# Fitting a minibinder to a Holliday junction resolvase

A phenylalanine projects from a loop just beyond a helix in our target, a Holliday junction resolvase from Bacillota. The site runs from this aromatic ring along the helix to a neighbouring strand, and the binder is a helical protein of 93 residues. All structures and binding changes here come from computation, not laboratory measurement.

Target sequence: MNYLKLTIPGKPLGKQRPRVLKNGITYTPKDTVDYETFIKEMYTLRNFYKQFKGPLKIDITAYFPIPSSISTKKKEEMLSGKIRPTKKPDWDNIGKIVTDALNHLAYDDDKQIVEATVKKFYSERPRVEISLEEIEIVANDEYIFDRT

Starting binder: MSEEEKRRRKEELIEKLKELFEEVLGENIEEPKENFEKDPDKFIEIFEEALNRALDYFESDDDDEDRRERRRRKREELKKLLEELKEIAEEEQ

Structure prediction before any mutation:
Amino acid sequence: MNYLKLTIPGKPLGKQRPRVLKNGITYTPKDTVDYETFIKEMYTLRNFYKQFKGPLKIDITAYFPIPSSISTKKKEEMLSGKIRPTKKPDWDNIGKIVTDALNHLAYDDDKQIVEATVKKFYSERPRVEISLEEIEIVANDEYIFDRT
Amino acid sequence: MSEEEKRRRKEELIEKLKELFEEVLGENIEEPKENFEKDPDKFIEIFEEALNRALDYFESDDDDEDRRERRRRKREELKKLLEELKEIAEEEQ
Repeated sequence: MNYLKLTIPGKPLGKQRPRVLKNGITYTPKDTVDYETFIKEMYTLRNFYKQFKGPLKIDITAYFPIPSSISTKKKEEMLSGKIRPTKKPDWDNIGKIVTDALNHLAYDDDKQIVEATVKKFYSERPRVEISLEEIEIVANDEYIFDRT
Repeated sequence: MSEEEKRRRKEELIEKLKELFEEVLGENIEEPKENFEKDPDKFIEIFEEALNRALDYFESDDDDEDRRERRRRKREELKKLLEELKEIAEEEQ
């Protein structure tokens, strides 16, 4: 079975335009480019030069940090999944940065991804968990049978 | 150092790097010896970049001195392990 799990530590980030604010420019180069590079590095270390060739299913779970100034009750509800993150980054931007990072690395083209999920939860350990699985189906090569 | 001693030391260094990776990232590396042998220079480069980037992501304005010191020690350990591994890889040429 061609299957991989990959965990990216740190709070989830999503694909967005980098913004450098002149105010307090306490800019941390934790922008999209750095996070995307980190995902590439993590994949490479697990599957050195290996690439999936067939159709893929990807499951992405983003674990958001729990705010430090909340009640014990609300924290328990976040940990149990009763309270879910409804803040940025959005689910589609999380999916985009992950699939862009793996493009030309885990697969040739993200069109190979035929099933995808993105979920958002709170956790004491902020991270993004990525599951990539090759689906067993017949390769589409009927064009080589075609017809002159 | 004999060829057997170099081989033993190389394996020891790779195992220590695997342990450091697992400690920092909570994930293991499968087949680290095999990956290293495929491309030693690239392995060292990517390993250093990934771990340092992971340590950067754990930084917080709320960090106390103990957390900062633990990260500093992990960066120092990483650097030392990779330097020795580089030296052994160069001697095998």

Each candidate adds mutations to the working design, meaning the best binder so far. Mutations are always in the binder, and target residues are marked as such.

## The face against the target helix

Binder Phe21 rests on target Met42, Phe43 grazes target Phe48, and Ala54 meets target Phe38. What impact do Phe21Trp, Phe43Arg and Ala54Phe together have on binding strength?

Prediction: Binding strength falls sharply, and the starting design stays. The candidate cannot be placed reliably on the target, so its contacts are unknown. Larger rings may crowd the interface, and arginine may suit a nonpolar setting poorly, but no mutation can be blamed individually.

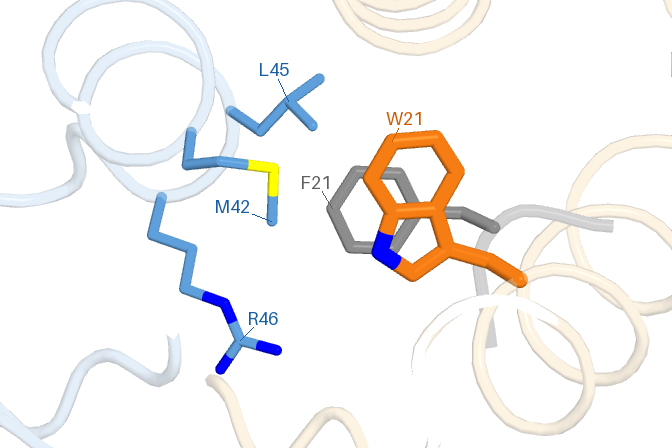
Phe21Trp is shown with the old side chain in gray, the new one in orange, and target Met42, Leu45 and Arg46 in blue. Dashes in these pictures mark polar contacts in a single prediction; the text follows the consensus of the predictions, so the two can differ.

Binder Glu49 lies near the similarly charged target Glu41, Ala54 touches target Phe38, and Glu69 in helix 4 has no steady target partner. Does the Glu49Arg, Ala54Gly and Glu69Ser candidate show enhanced affinity?

Prediction: No, affinity is comparable, and the mutations are not kept. Arg49 only brushes target Glu41, Gly54 hardly reaches target Phe38, and Ser69 stays out of contact. Binder Arg53 gains packing against target Glu41. Relief of charge repulsion may offset lost packing, or neither may matter much.

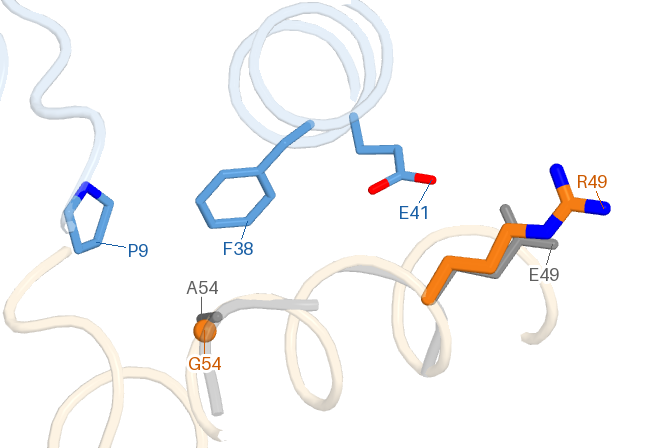
Glu49Arg and Ala54Gly are shown with target Pro9, Phe38 and Glu41.

In binder helix 3, Ala54 sets its methyl group against target Phe38. Does Ala54Met alone make a better or a worse binder?

Prediction: A worse binder, so alanine stays. Met54 reaches target Pro9 as well as Phe38, and binder Phe43 settles against target Phe48, but binder Glu27 loses its packing with target Thr7. A long side chain here probably disturbs the fit elsewhere, even while adding contacts of its own.

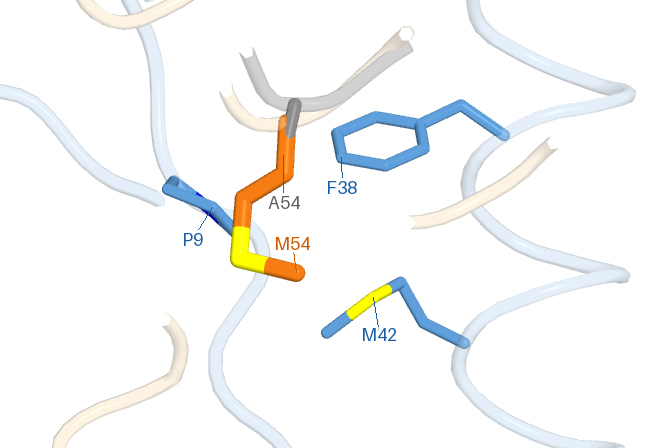
Ala54Met is shown with target Pro9, Phe38 and Met42.

## Binder helix 2 and its flanking loops

Binder Pro32, early in helix 2, makes no lasting contact with the target. Does Pro32Leu weaken or strengthen the binder's grip?

Prediction: It strengthens the grip, and Pro32Leu enters the working design. Leu32 makes no lasting contact either, but other binder residues do: Ile29 meets target Leu45, Glu31 forms a salt bridge with target Arg46, and Phe43 leans on target Phe48. Removing proline's backbone constraint may let this region sit more favorably.

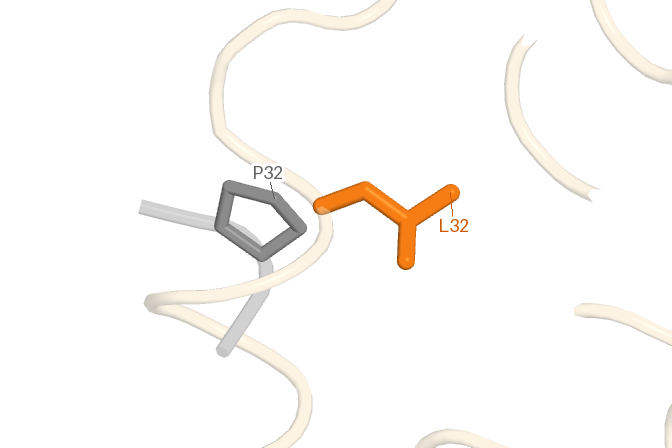
Pro32Leu is shown with no target residue close enough to draw.

Binder Glu27, in the loop before helix 2, now lies against target Thr7 and forms a salt bridge with target Arg125. Is binding preserved with Glu27Lys?

Prediction: No, it is greatly reduced, and glutamate stays. Lys27 hydrogen-bonds to target Thr7, but the salt bridge is gone, and binder Asn28 and Asn35 lose hydrogen bonds to target Arg46. A positive charge is probably unwelcome near these target arginines.

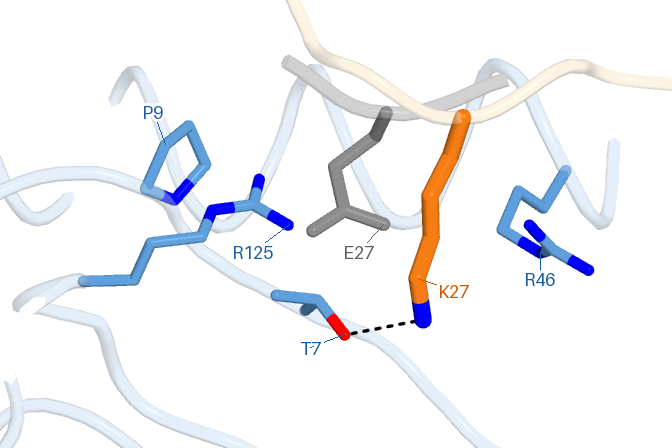
Glu27Lys is shown with target Thr7, Pro9, Arg46 and Arg125.

Binder Leu25, in helix 1, touches target Pro9, Phe38 and Met42. Binder Asn35, in helix 2, hydrogen-bonds to the backbone of target Leu45 and Arg46 and contacts target Phe48, while binder loop residue Asp62 has no steady target contact. Do Leu25Val, Asn35Thr and Asp62Tyr leave binding better or worse?

Prediction: Better, and all three join the working design. Val25 gives up target Phe38, keeps the other contacts and adds a backbone hydrogen bond to target Arg125. Thr35 retains the bond to target Leu45 and nestles against both that leucine and target Phe48. Tyr62 remains out of contact.

Elsewhere, binder Glu27 bonds to the backbone of target Thr7, Glu31 lies along target Arg46, and Tyr57 reaches target Pro9. Binder Phe43 and Ala50 let go of target Phe48 and Glu41, respectively. Compact, branched side chains may allow closer seating, though the mutations' separate effects are unknown.

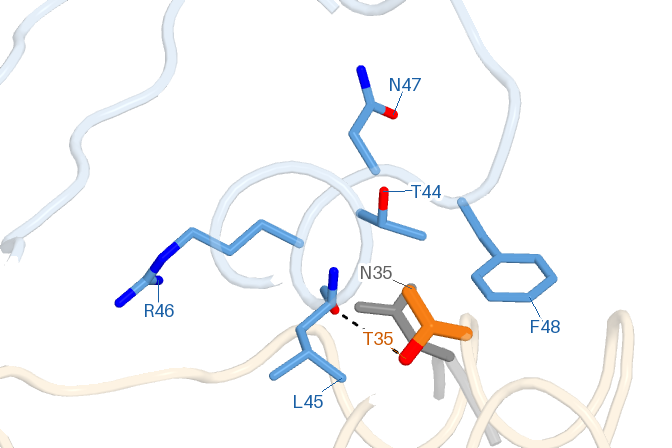
Asn35Thr is shown with target Thr44, Leu45, Arg46, Asn47 and Phe48.

## Around target Phe48 and beyond

Binder Lys38 and Lys42 both touch target Phe48. Lys38 also lies near a like charge, target Lys50, as binder Glu49 does with target Glu41. How do Lys38Glu, Lys42Arg and Glu49Lys affect binding strength?

Prediction: Binding strength is essentially unaffected, and the working design stands. Glu38 contacts target Tyr49, Arg42 stays on target Phe48, and Lys49 only skims target Glu41. Nearby packing is reshuffled, with binder Thr35 and Phe43 no longer pressed against target Leu45. Neither charge reversal creates a salt bridge, which may explain the lack of benefit.

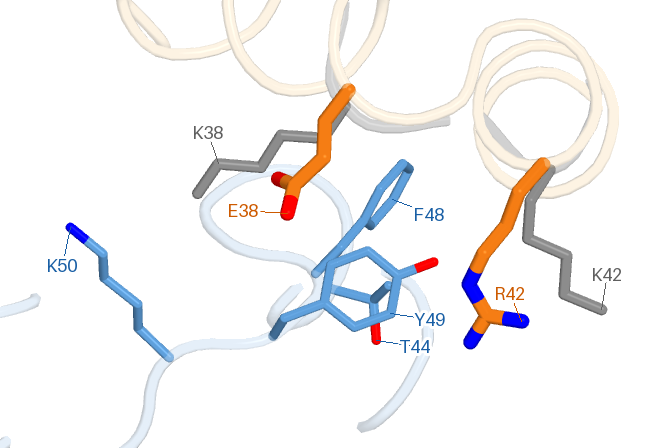
Lys42Arg and Lys38Glu are shown with target Thr44, Phe48, Tyr49 and Lys50.

Binder Lys42, in helix 3, lies against the ring of target Phe48. Does Lys42Arg by itself enhance affinity?

Prediction: No, affinity is comparable, and lysine stays. Arg42 makes the same contact, suggesting that either long, positive side chain can cover this ring.

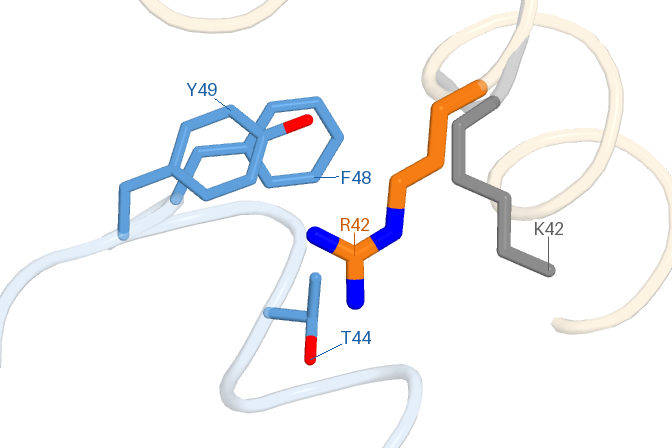
Lys42Arg is shown with target Thr44, Phe48 and Tyr49.

Binder loop residue Gly26 brushes target Arg125. Binder Thr35 bonds to target Leu45 and touches both it and target Phe48, while binder Phe43 rests on the same leucine. Do Gly26Asp, Thr35Leu and Phe43Ile make a better or a worse binder?

Prediction: A much worse binder, which is set aside. No dependable bound arrangement emerges, so contacts cannot explain the result. Losing glycine's flexibility, threonine's hydroxyl or the aromatic ring could each contribute.

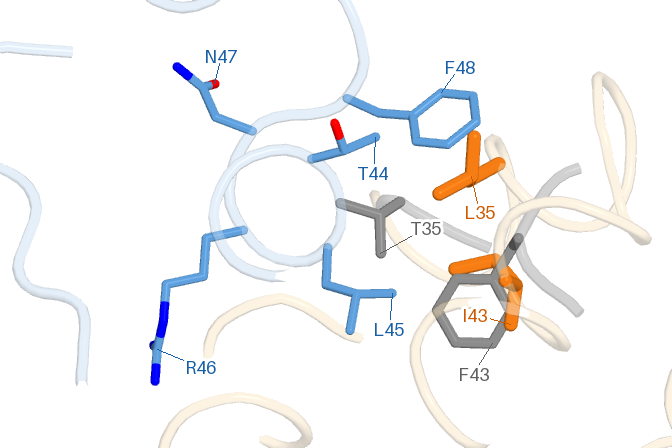
Thr35Leu and Phe43Ile are shown with target Thr44 through Phe48, with the candidate laid onto the earlier design's pose.

Binder Ala89 sits in helix 4 without a steady target contact. Does Ala89Val loosen or tighten the grip?

Prediction: Neither, the grip is essentially unchanged, and alanine stays. Val89 also has no target partner, so its extra bulk presumably adds nothing to the interface.

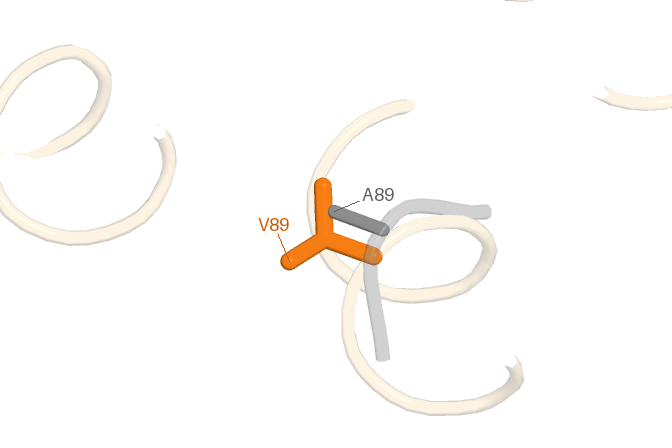
Ala89Val is shown with no target residue near enough to draw.

## The loop facing target Arg46 and its supporting helices

Binder loop residue Ile29 lies across target Leu45 and Arg46. Is binding preserved with Ile29Phe?

Prediction: No, it is reduced, and isoleucine stays. Phe29 touches the same residues, but the binder shifts. It gains contacts with target Phe38 and Arg125, while binder Phe21 and Val25 leave target Met42 and binder Glu27 loses its bond to the backbone of target Thr7. The ring seems too bulky for the original seating.

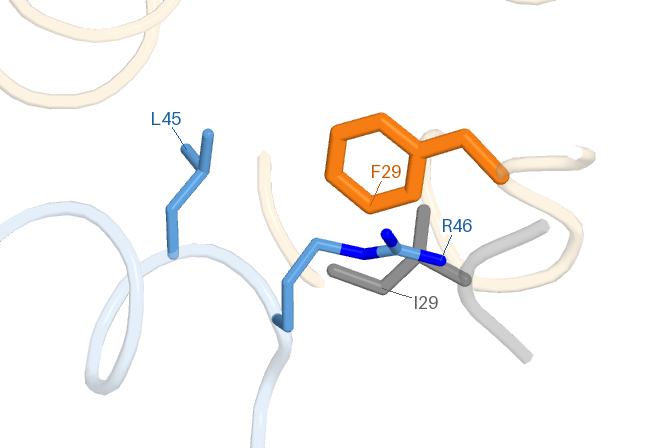
Ile29Phe is shown with target Leu45 and Arg46.

In the same loop, binder Asn28 makes a backbone hydrogen bond to target Arg46. Does Asn28Pro leave binding better or worse?

Prediction: Worse, so the mutation is dropped. Pro28 keeps the hydrogen bond, but binder Ile46 loses target Phe48 and binder Tyr57 loses target Pro9. These distant losses suggest that altering the loop changes how helix 3 meets the target.

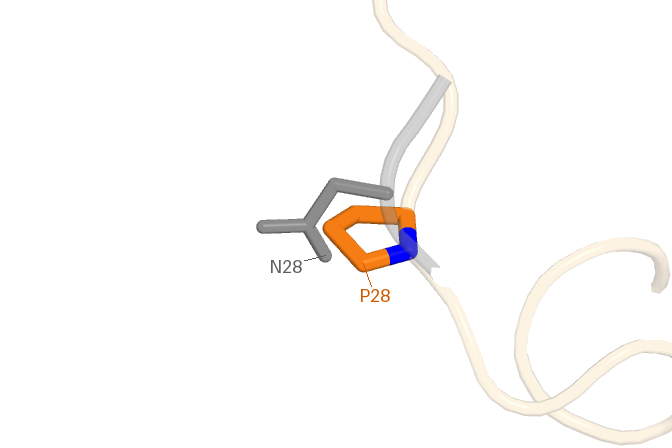
Asn28Pro is shown with no target residue close enough to draw.

Binder Leu32 grazes target Leu45, binder Phe47 rests against it, and binder Tyr57 covers target Pro9 and Gly10. What do Leu32Phe, Phe47Tyr and Tyr57Phe do to binding strength?

Prediction: Binding strength decreases, and none is kept. Phe32 presses on target Leu45, Tyr47 scarcely reaches it, and Phe57 moves to target Tyr35 and Phe38. Binder Phe21 and Ala50 gain contacts, but the binder loop loses hydrogen bonds from Glu27 and Asn28, along with Ile29's hold on target Leu45. Loosening that loop may be the cost, though no single mutation is isolated.

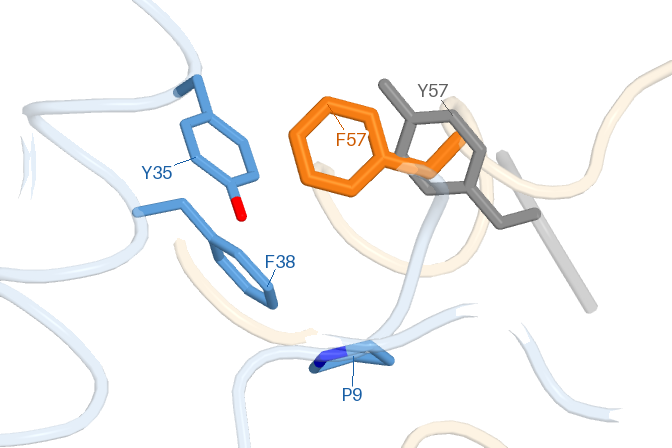
Tyr57Phe is shown with target Pro9, Tyr35 and Phe38, with the old binder laid onto the new pose.

Binder Glu12, in helix 1, has no regular partner on the target. Does Glu12Lys enhance affinity?

Prediction: No, affinity is comparable, and glutamate stays. Lys12 is also out of contact, so the target probably feels little of this charge reversal.

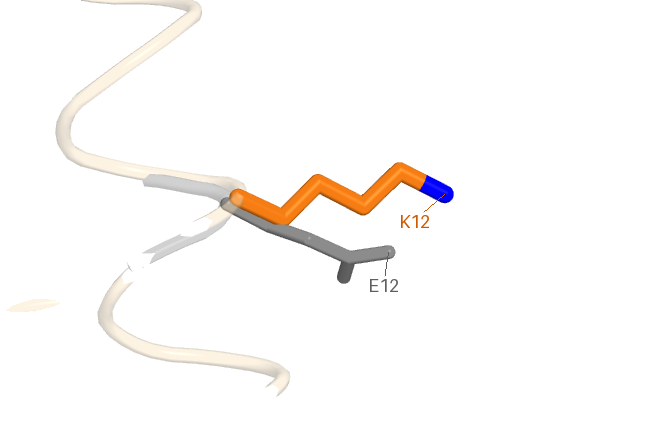
Glu12Lys is shown with no target residue near enough to draw.

Binder Asn28 links the loop to target Arg46 through a backbone hydrogen bond. Does the similarly sized side chain of Asn28Asp make a better or a worse binder?

Prediction: A far worse binder, so asparagine stays. The bond survives, but as with proline, binder Ile46 and Tyr57 lose target Phe48 and Pro9, respectively. Binder Thr35 also loses packing with target Leu45. Asparagine's neutral amide may support a loop shape that neither replacement maintains, although the contacts do not explain the size of the drop.

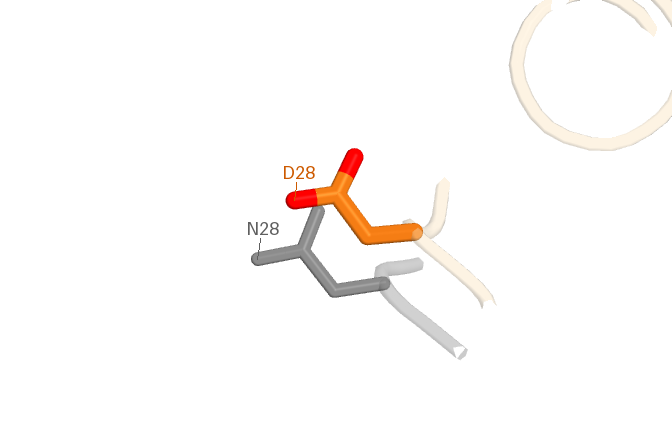
Asn28Asp is shown with no target residue close enough to draw.

Binder Glu31, in helix 2, lies along target Arg46 and forms a salt bridge with it. Does Glu31Arg weaken or strengthen the grip?

Prediction: It weakens the grip greatly, and glutamate stays. Arg31 leaves target Arg46 and only brushes target Asn47. Binder Val25 loses target Pro9, Ile46 loses target Phe48, and Glu27 loses its bond to the backbone of target Thr7. Replacing attraction with repulsion probably unsettles the wider interface.

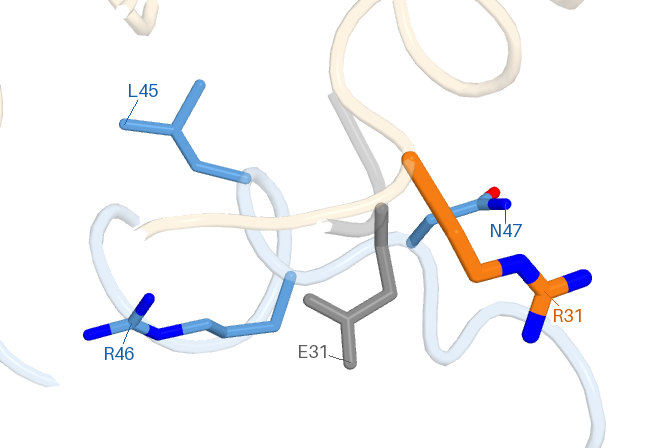
Glu31Arg is shown with target Leu45, Arg46 and Asn47.

## The whole interface

The best design carries Leu25Val, Pro32Leu, Asn35Thr and Asp62Tyr. It is predicted to bind far better than the start, with a confidently modelled interface.

Final binder: MSEEEKRRRKEELIEKLKELFEEVVGENIEELKETFEKDPDKFIEIFEEALNRALDYFESDYDDEDRRERRRRKREELKKLLEELKEIAEEEQ

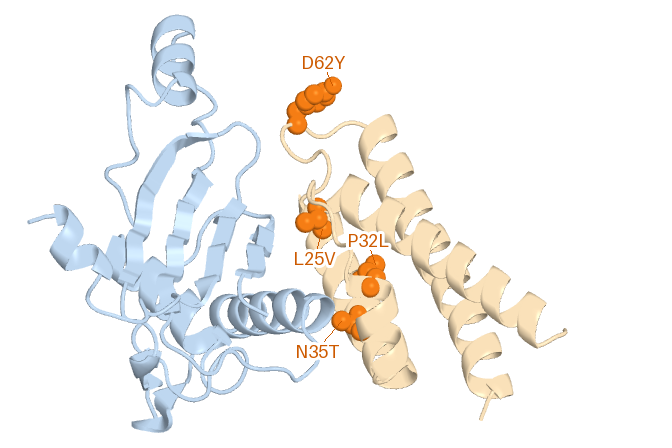
The final complex is shown with the target in pale blue, the binder in pale orange, and side chains that differ from the start as orange spheres.

The predictions favor acidic side chains at binder positions 27 and 31, both of which form salt bridges with target Arg46 in the final model. Around them, they favor asparagine at 28, isoleucine over phenylalanine at 29, and leucine over proline at 32. Compact Val25 and hydrogen-bonding Thr35 are supported only as a set with Tyr62.

Nonpolar packing surrounds this region in the model. Binder Phe21 and Val25 cover target Met42, binder Ile29, Phe43, Ile46 and Phe47 gather around target Leu45, and binder Tyr57 covers target Pro9 and Gly10. Either lysine or arginine at binder position 42 suits target Phe48. Binder Arg53 pairs with target Glu41, though no candidate tests its contribution.

The predictions argue against positive charge at binder positions 27 and 31, proline or aspartate at 28, and extra bulk at 29 or 54. Overall, they favor a binder that offers negative charge to target Arg46 and keeps a small side chain opposite target Phe38.